# Shaping a nanobody against a Streptomyces bacteriocin

The starting design is a nanobody that sits against the strands and loops of a lactococcin 972 family bacteriocin from Streptomyces, using CDR2, CDR3 and part of its framework. All structures and outcomes here are computed, with binding judged from predicted interfaces rather than measured.

Target sequence: MQIKRSIKLSIAAGALVAGMATPALATTIGVGGGTWDYGVSSSTVRSNYFHQTRCHGSSVEGQYYDSSGNVAANDWARASANAASFGNQAWWRNTC

Starting nanobody: EVQLVESGGGLVQAGGSLRLSCVASGITLGNNAMAWYRQPPGNERDWVATIGFLKTYYADSVKGRFTVSRDNAKNTLYLQMNSLEPEDTATYYCWDQDNQIWGQGTLVTVSS

Co-folded model of the target and the binder:
């Protein structure tokens, strides 16, 4: 069993999502008691995290860093940035 | 047992400088994404700075005044704080963003 708290994603110019053949499966999983939707498109790295009961957050590193800040329970934390050529990362957090 | 322990907080006059340290034990920081947060009295913890994959990033309120760095030989994350202002008063926390581990906090008080 593997509990992911962050995922390192790499794109060449023209964008590769994490090497998964089924992007929907690679981009939405249950972690930390919440739902984490993350991924890289041709131009954007994103991290969306929902937690029904805890203050939470999400963040990304792409060409720049973006954070949702602290998001109250039962709402989506959303972060996105322009994708970099490499070193894109996405994170979730279920503590504030 | 995994711990992050901050130190270096204290009382300083406005305009002054402090360097905070966050020593990790039970894990190797390596190139983990690490961050500093701060909790002003009566408020939530707010993001201050992140040392990410190859770059460092800062909240707008601290850009140009604060610098995050690490020394892997000492397994330590640093926050150099210059030109401190009263609004920088807070408990400062180290955060291992990859492993989601908070430190204990160290209090910084900036007087006028």
């Amino acid at each position: 069993m593997q509990i992911k708290r962050s995922i390192k994603l790499s794109i060449a110019a023209g964008a590769l999502v994490a090497g998964m053949a089924t992007p929907a499966l690679a981009t939405t999983i249950g972690v930390g008691g919440g739902t984490w939707d993350y991924g890289v498109s041709s131009s954007t790295v994103r991290s969306n995290y929902f937690h029904q009961t805890r203050c939470h957050g999400s963040s990304v590193e792409g060409q720049y860093y973006d954070s949702s800040g602290n998001v109250a329970a039962n709402d989506w934390a959303r972060a996105s940035a322009n994708a970099a050529s490499f070193g894109n990362q996405a994170w979730w957090r279920n503590t504030c | 047992e995994v711990q992050l322990v901050e130190s270096g907080g204290g009382l300083v006059q406005a305009g002054g400088s402090l360097r905070l340290s966050c020593v990790a034990s039970g894990i190797t920081l390596g190139n983990n994404a690490m961050a500093w947060y701060r909790q002003p009295p009566g408020n939530e913890r707010d993001w201050v700075a992140t040392i990410g994959f190859l770059k460092t990033y800062y909240a707008d309120s601290v850009k140009g005044r604060f610098t995050v760095s690490r020394d892997n030989a000492k397994n330590t994350l640093y926050l150099q704080m210059n030109s401190l202002e009263p609004e920088d008063t807070a408990t400062y926390y180290c955060w291992d963003q990859d492993n989601q581990i908070w430190g204990q906090g160290t209090l910084v008080t900036v007087s006028s």

Numbering runs sequentially along each chain, without an antibody scheme. In CDR2, Phe53 and Leu54 rest on the target's Phe86, while Tyr57 and the backbone of Phe53 hydrogen bond to its Glu61. The nanobody's Trp47 and Thr50 lie against target Tyr65. CDR3 covers the target's Trp91, Trp92 and Arg93, and framework residues Glu44, Arg45 and Trp102 bond to the loops carrying target Asn70, Thr95 and Cys96.

## The strands around Glu61 and Tyr65

Trial 1, L54R/Q97F, is a predicted loss. Position 54 trades its contact with target Phe86 for packing on Gln89 and a backbone hydrogen bond to Glu61. Gln97 bonds to target Ser59 and Tyr65 and touches Trp91, whereas Phe97 lies against Tyr65 and Ser67. The nanobody also adopts a different pose, so neither substitution can be blamed alone.

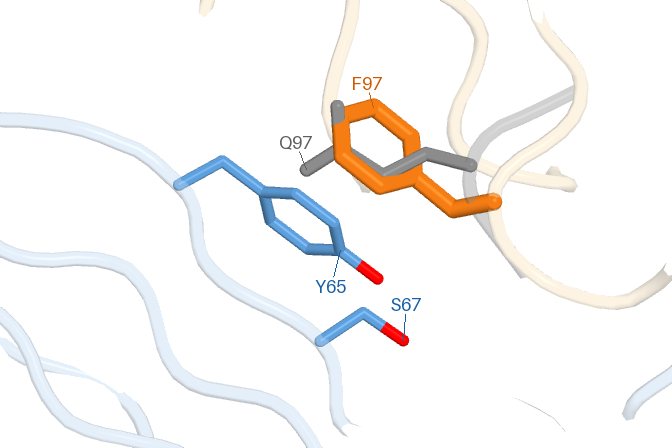
Q97F near target Tyr65 and Ser67, with the old binder laid onto the new pose, the old side chain gray, the new one orange and target residues blue. In every panel, a dashed line is a polar contact in that particular model; the text follows the consensus of the predictions, so the two can differ.

Trial 2 tries G52R/Y57F and gives a large predicted loss, with no dependable pose. Gly52 only grazes target Glu61, so arginine may lack room there. Phenylalanine keeps the ring that Tyr57 sets against Glu61, Tyr64 and Tyr65, but lacks the hydroxyl for bonding to Glu61.

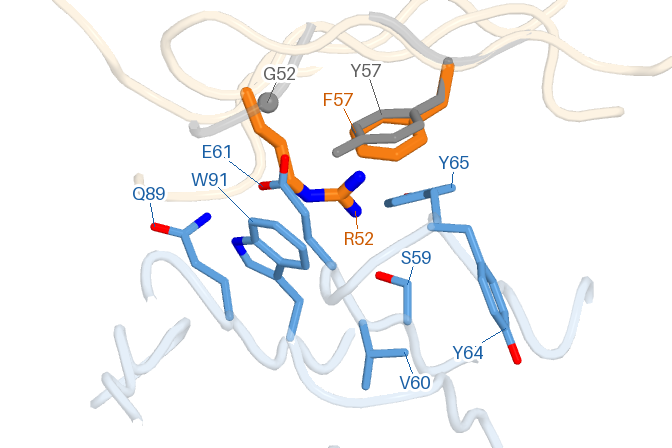
G52R/Y57F laid onto the earlier pose, near target Glu61, Tyr64, Tyr65 and Trp91.

In trial 3, Q97R/D98I is predicted to be strongly deleterious. The original CDR3 pair hydrogen bonds to target Ser59, Tyr65 and Trp91, and isoleucine's side chain can form no such bond. The variant has no reliable placement, leaving the cause uncertain.

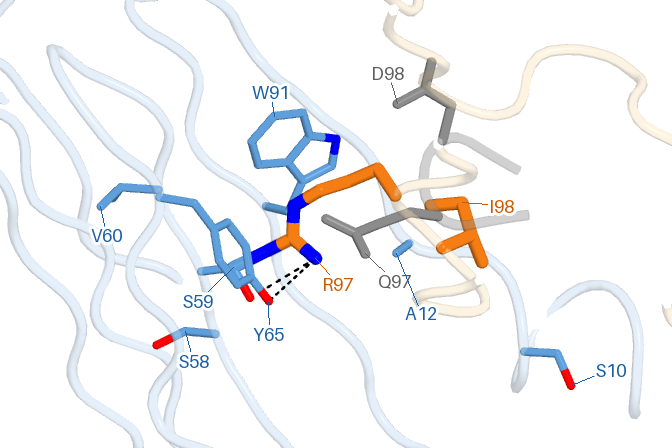
Q97R/D98I with target Ser59, Tyr65 and Trp91.

Y57D/N99D, in trial 4, brings a large predicted loss and no settled pose. Asp57 removes the aromatic ring and puts a negative charge near target Glu61, a plausible source of repulsion. Asn99 bonds to target Arg5 through its backbone, which aspartate could in principle also do.

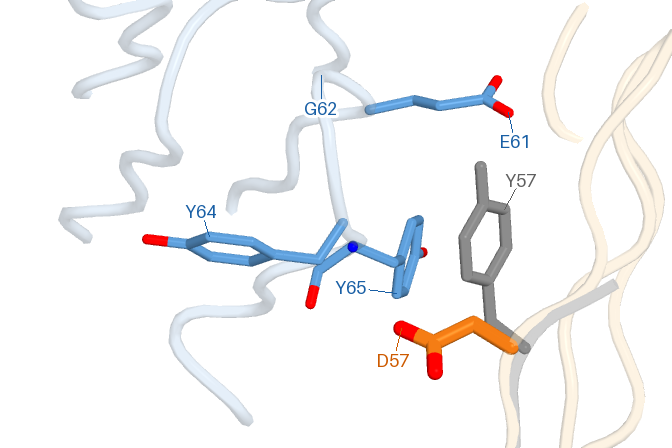
Y57D laid onto the earlier pose, beside target Glu61, Tyr64 and Tyr65.

## CDR2 and the Phe86 loop

Trial 5 makes F53R/L54R, for a large predicted gain. Both original side chains lean on target Phe86. Now Arg53 packs on Gln89 and keeps its backbone bond to Glu61, while Arg54 lies against Gly87, bonds to the backbone of Gly62 and adds its own backbone bond to Glu61. The nanobody's Lys55 also gains a backbone bond to Glu61.

These bonds probably outweigh two drawbacks: Arg53 sits near the like charge of target Lys8, and Gln100 loses contact with target Arg5. Since L54R also appears in trial 1, the credit belongs to the pair. This design becomes the current lead.

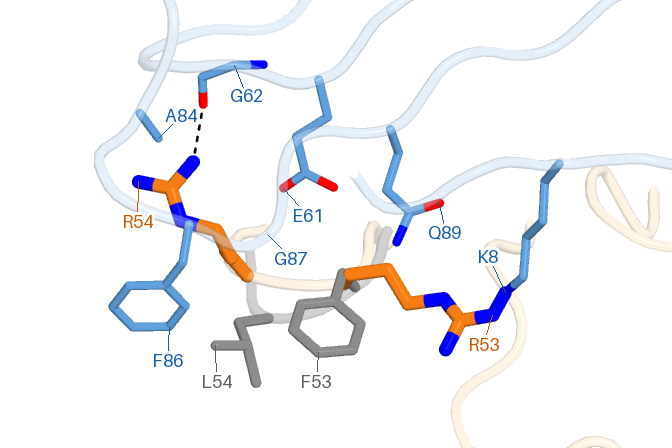
F53R/L54R among target Lys8, Glu61, Gly62, Phe86, Gly87 and Gln89.

With T50F/R54N, trial 6 shows a large predicted loss and cannot be placed with confidence. Thr50 already touches target Tyr65, so a phenyl ring may crowd it. Asparagine is probably too short to reproduce the contacts Arg54 makes with target Gly62 and Gly87.

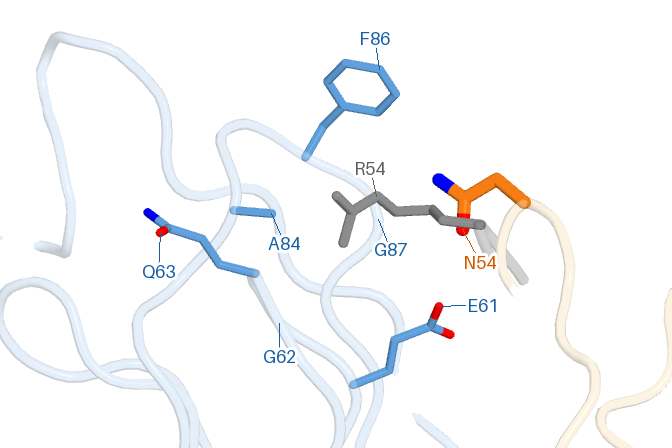
R54N laid onto the earlier pose, near target Glu61, Gly62, Phe86 and Gly87.

Trial 7, T50Y/R54F, is also predicted to be strongly deleterious, and its pose is unresolved. Another large ring replaces Thr50 beside target Tyr65, and Phe54 has no side-chain donor to offer the Gly62 backbone. Either could account for the result.

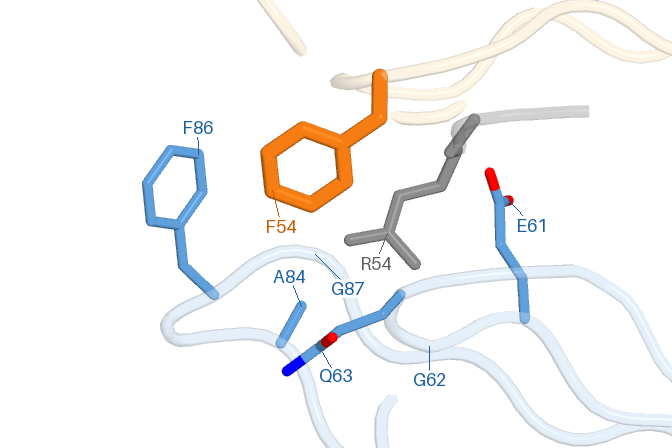
R54F with target Glu61, Gly62, Phe86 and Gly87.

## Around Gln89 and Trp91

Trial 8 introduces G52K/D98N, a large predicted loss. In the current lead, Asp98 forms a salt bridge with target Lys8 and hydrogen bonds to Trp91 and, through its backbone, Ser6. Asparagine gives up the charge, while Lys52 adds bulk close to target Glu61. No credible pose emerges to separate these effects.

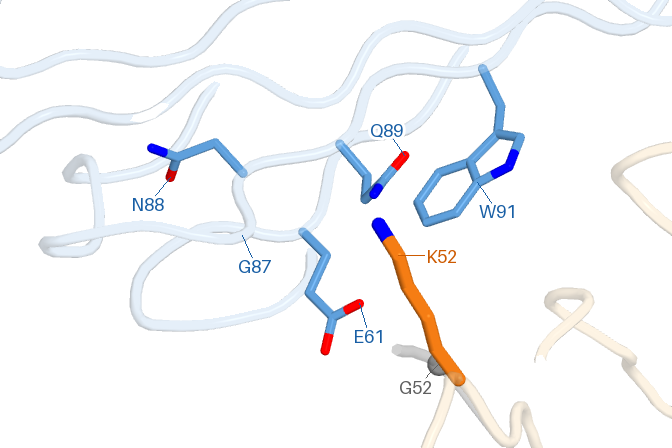
G52K laid onto the earlier pose, near target Glu61, Gln89 and Trp91.

For R53Y/R54Q in trial 9, the predicted loss is large, and the placement is uncertain. Both arginines go, removing positive charge near target Glu61. Their bonds to Glu61 come from the backbone, so the side chains may matter partly by holding CDR2 in position against target Gln89 and Gly87.

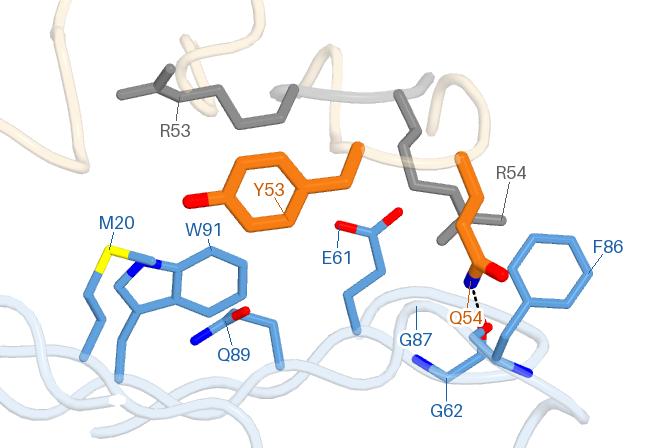
R53Y/R54Q with target Glu61, Gly62, Phe86, Gly87 and Gln89.

Trial 10, D98T/Q100G, is predicted to be very deleterious and yields no trustworthy pose. Threonine cannot keep the salt bridge to target Lys8. Glycine removes the side chain that Gln100 rests on target Lys4 and Trp92, and may also make CDR3 more flexible.

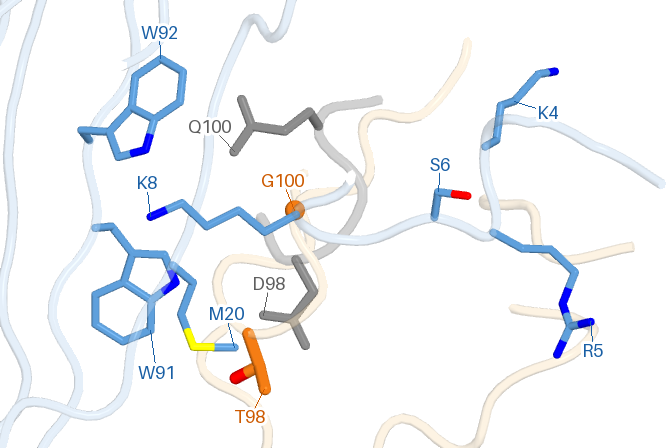
D98T/Q100G near target Lys4, Lys8, Trp91 and Trp92.

Trial 11 combines Q97F/D98R and delivers a predicted gain. Phe97 gives up the hydrogen bonds to target Ser59 and Tyr65 but stays against Trp91, a natural partner for an aromatic ring. Arg98 makes no lasting target contact, so the Lys8 salt bridge is evidently dispensable in this combination. The pose shifts, and framework Tyr37 gains a hydrogen bond to target Arg93.

The lost bonds make this gain hard to explain, though the new seating may be responsible. Unlike in trial 1, Phe97 here meets Trp91, a reminder that a substitution depends on its neighbors. This variant takes over as the current lead.

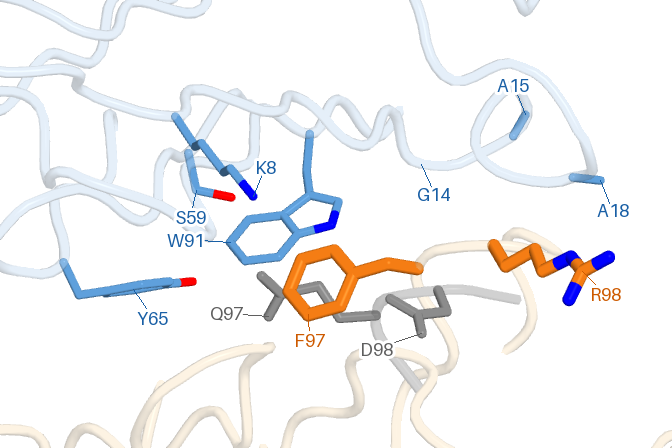
Q97F/D98R with target Lys8, Ser59, Tyr65 and Trp91.

## The Gly62 turn and the flanking CDR loops

In trial 12, R54T/R98Y produces a large predicted loss, without a convincing pose. Arg54 now stretches across target Ala84, Phe86 and Gly87 while bonding to Glu61 and Gly62, a span threonine is unlikely to match. Arg98 has no steady contact to lose, though a tyrosine there could disturb CDR3.

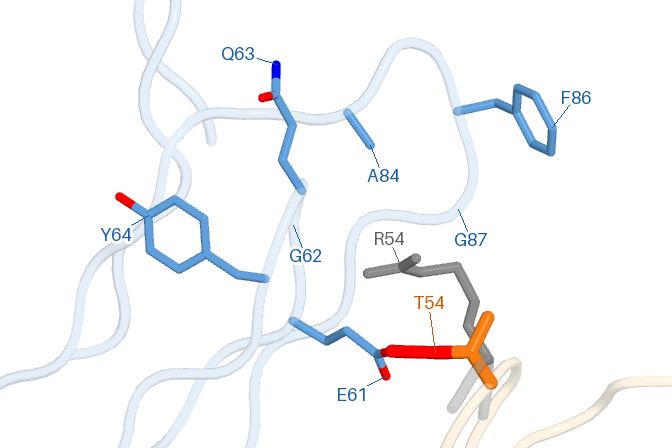
R54T near target Glu61, Gly62, Ala84, Phe86 and Gly87.

Trial 13 pairs R54L/Y57F and is predicted to be strongly deleterious, with no clear docking position. Leucine is accommodated in the starting design, but alongside Phe53. Here it likely forfeits the bond to target Gly62 just as Phe57 drops the bond to Glu61, weakening the same patch twice.

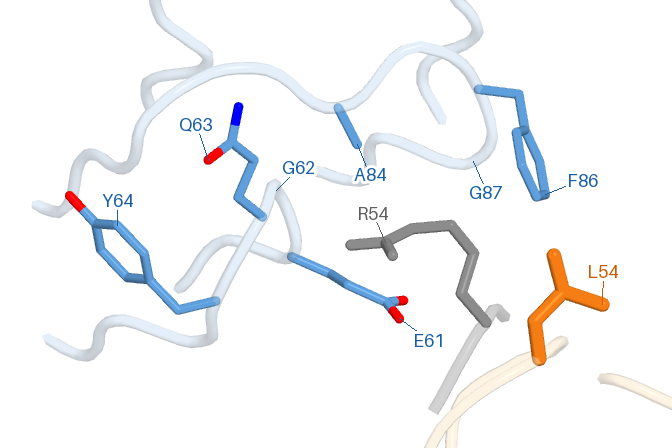
R54L laid onto the earlier pose, beside target Glu61, Gly62, Ala84 and Phe86.

A large predicted loss follows G52R/R98Y in trial 14, and the pose is again unreliable. Gly52 lightly brushes target Glu61 and Gln89, while Arg98 holds nothing steadily. Crowding at position 52 is the simpler inference, even though arginine's charge would complement Glu61.

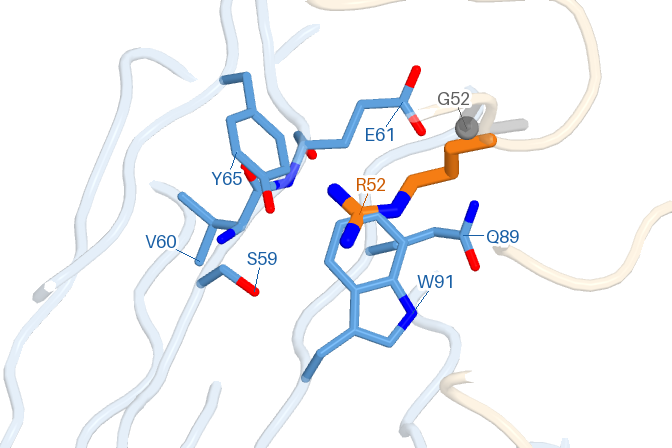
G52R laid onto the earlier pose, near target Glu61, Gln89 and Trp91.

Trial 15, R54K/W95R, comes out as a large predicted loss with no firm placement. Lysine keeps the charge of Arg54 but lacks its flat, multi-donor tip for the pocket by target Gly62. Trp95 lies against target Arg93, so arginine there would replace a favorable ring contact with a like charge.

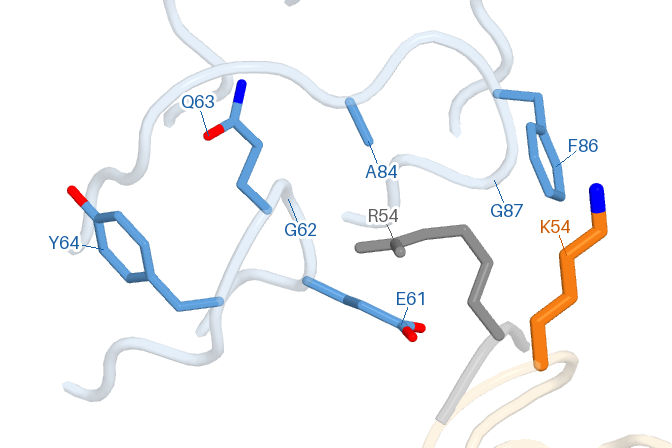
R54K laid onto the earlier pose, near target Glu61, Gly62, Phe86 and Gly87.

G52H/R98L, in trial 16, is predicted to be strongly deleterious and leaves the pose undetermined. Histidine adds a ring where Gly52 skims target Glu61 and Gln89. Leu98 replaces a residue with no stable contacts, so its share is unclear.

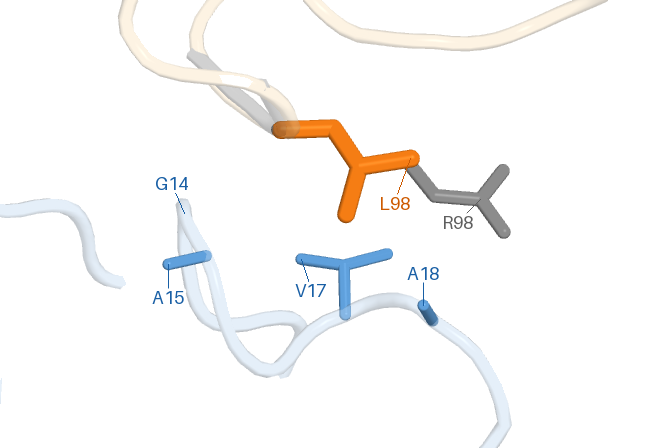
R98L near target Gly14, Ala15, Val17 and Ala18.

## What this target wants

The best design comes from trial 11 and carries F53R/L54R/Q97F/D98R. It shows a large predicted gain over the start, with a confidently modelled interface.

Final nanobody: EVQLVESGGGLVQAGGSLRLSCVASGITLGNNAMAWYRQPPGNERDWVATIGRRKTYYADSVKGRFTVSRDNAKNTLYLQMNSLEPEDTATYYCWDFRNQIWGQGTLVTVSS

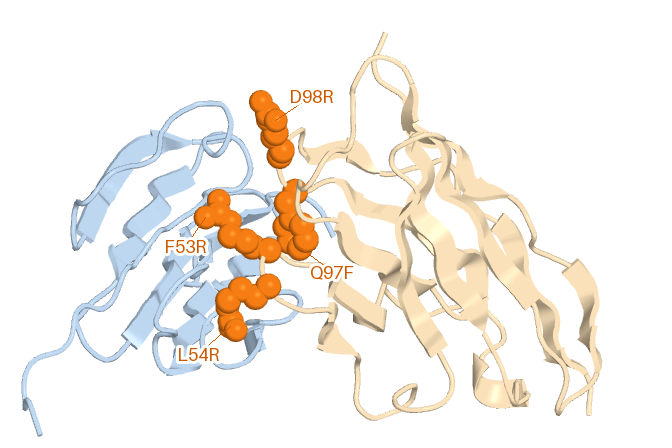
The whole final complex, with the target pale blue, the binder pale orange and side chains that differ from the start as orange spheres.

The predictions favor a CDR2 that surrounds target Glu61 with hydrogen bonds, from the backbone of positions 53 to 55 and from Tyr57. They favor arginines together at 53 and 54, reaching target Gln89, Gly62 and the Phe86 loop. In CDR3 they favor Trp95 against target Arg93, Gln100 against Trp92 and Phe97 against Trp91, the last paired with Arg98, whose role is unexplained. Framework residues Tyr37, Glu44, Arg45, Trp47 and Trp102 complete the interface, along with Ala33 in CDR1.

Every substitution comes with a partner, so the cautions are inferences. The predictions favor keeping glycine at 52 and a small residue at 50, beside target Tyr65. They argue against removing the hydroxyl or ring of Tyr57, replacing Arg54 once the arginine pair is in place, or putting a positive charge opposite target Arg93.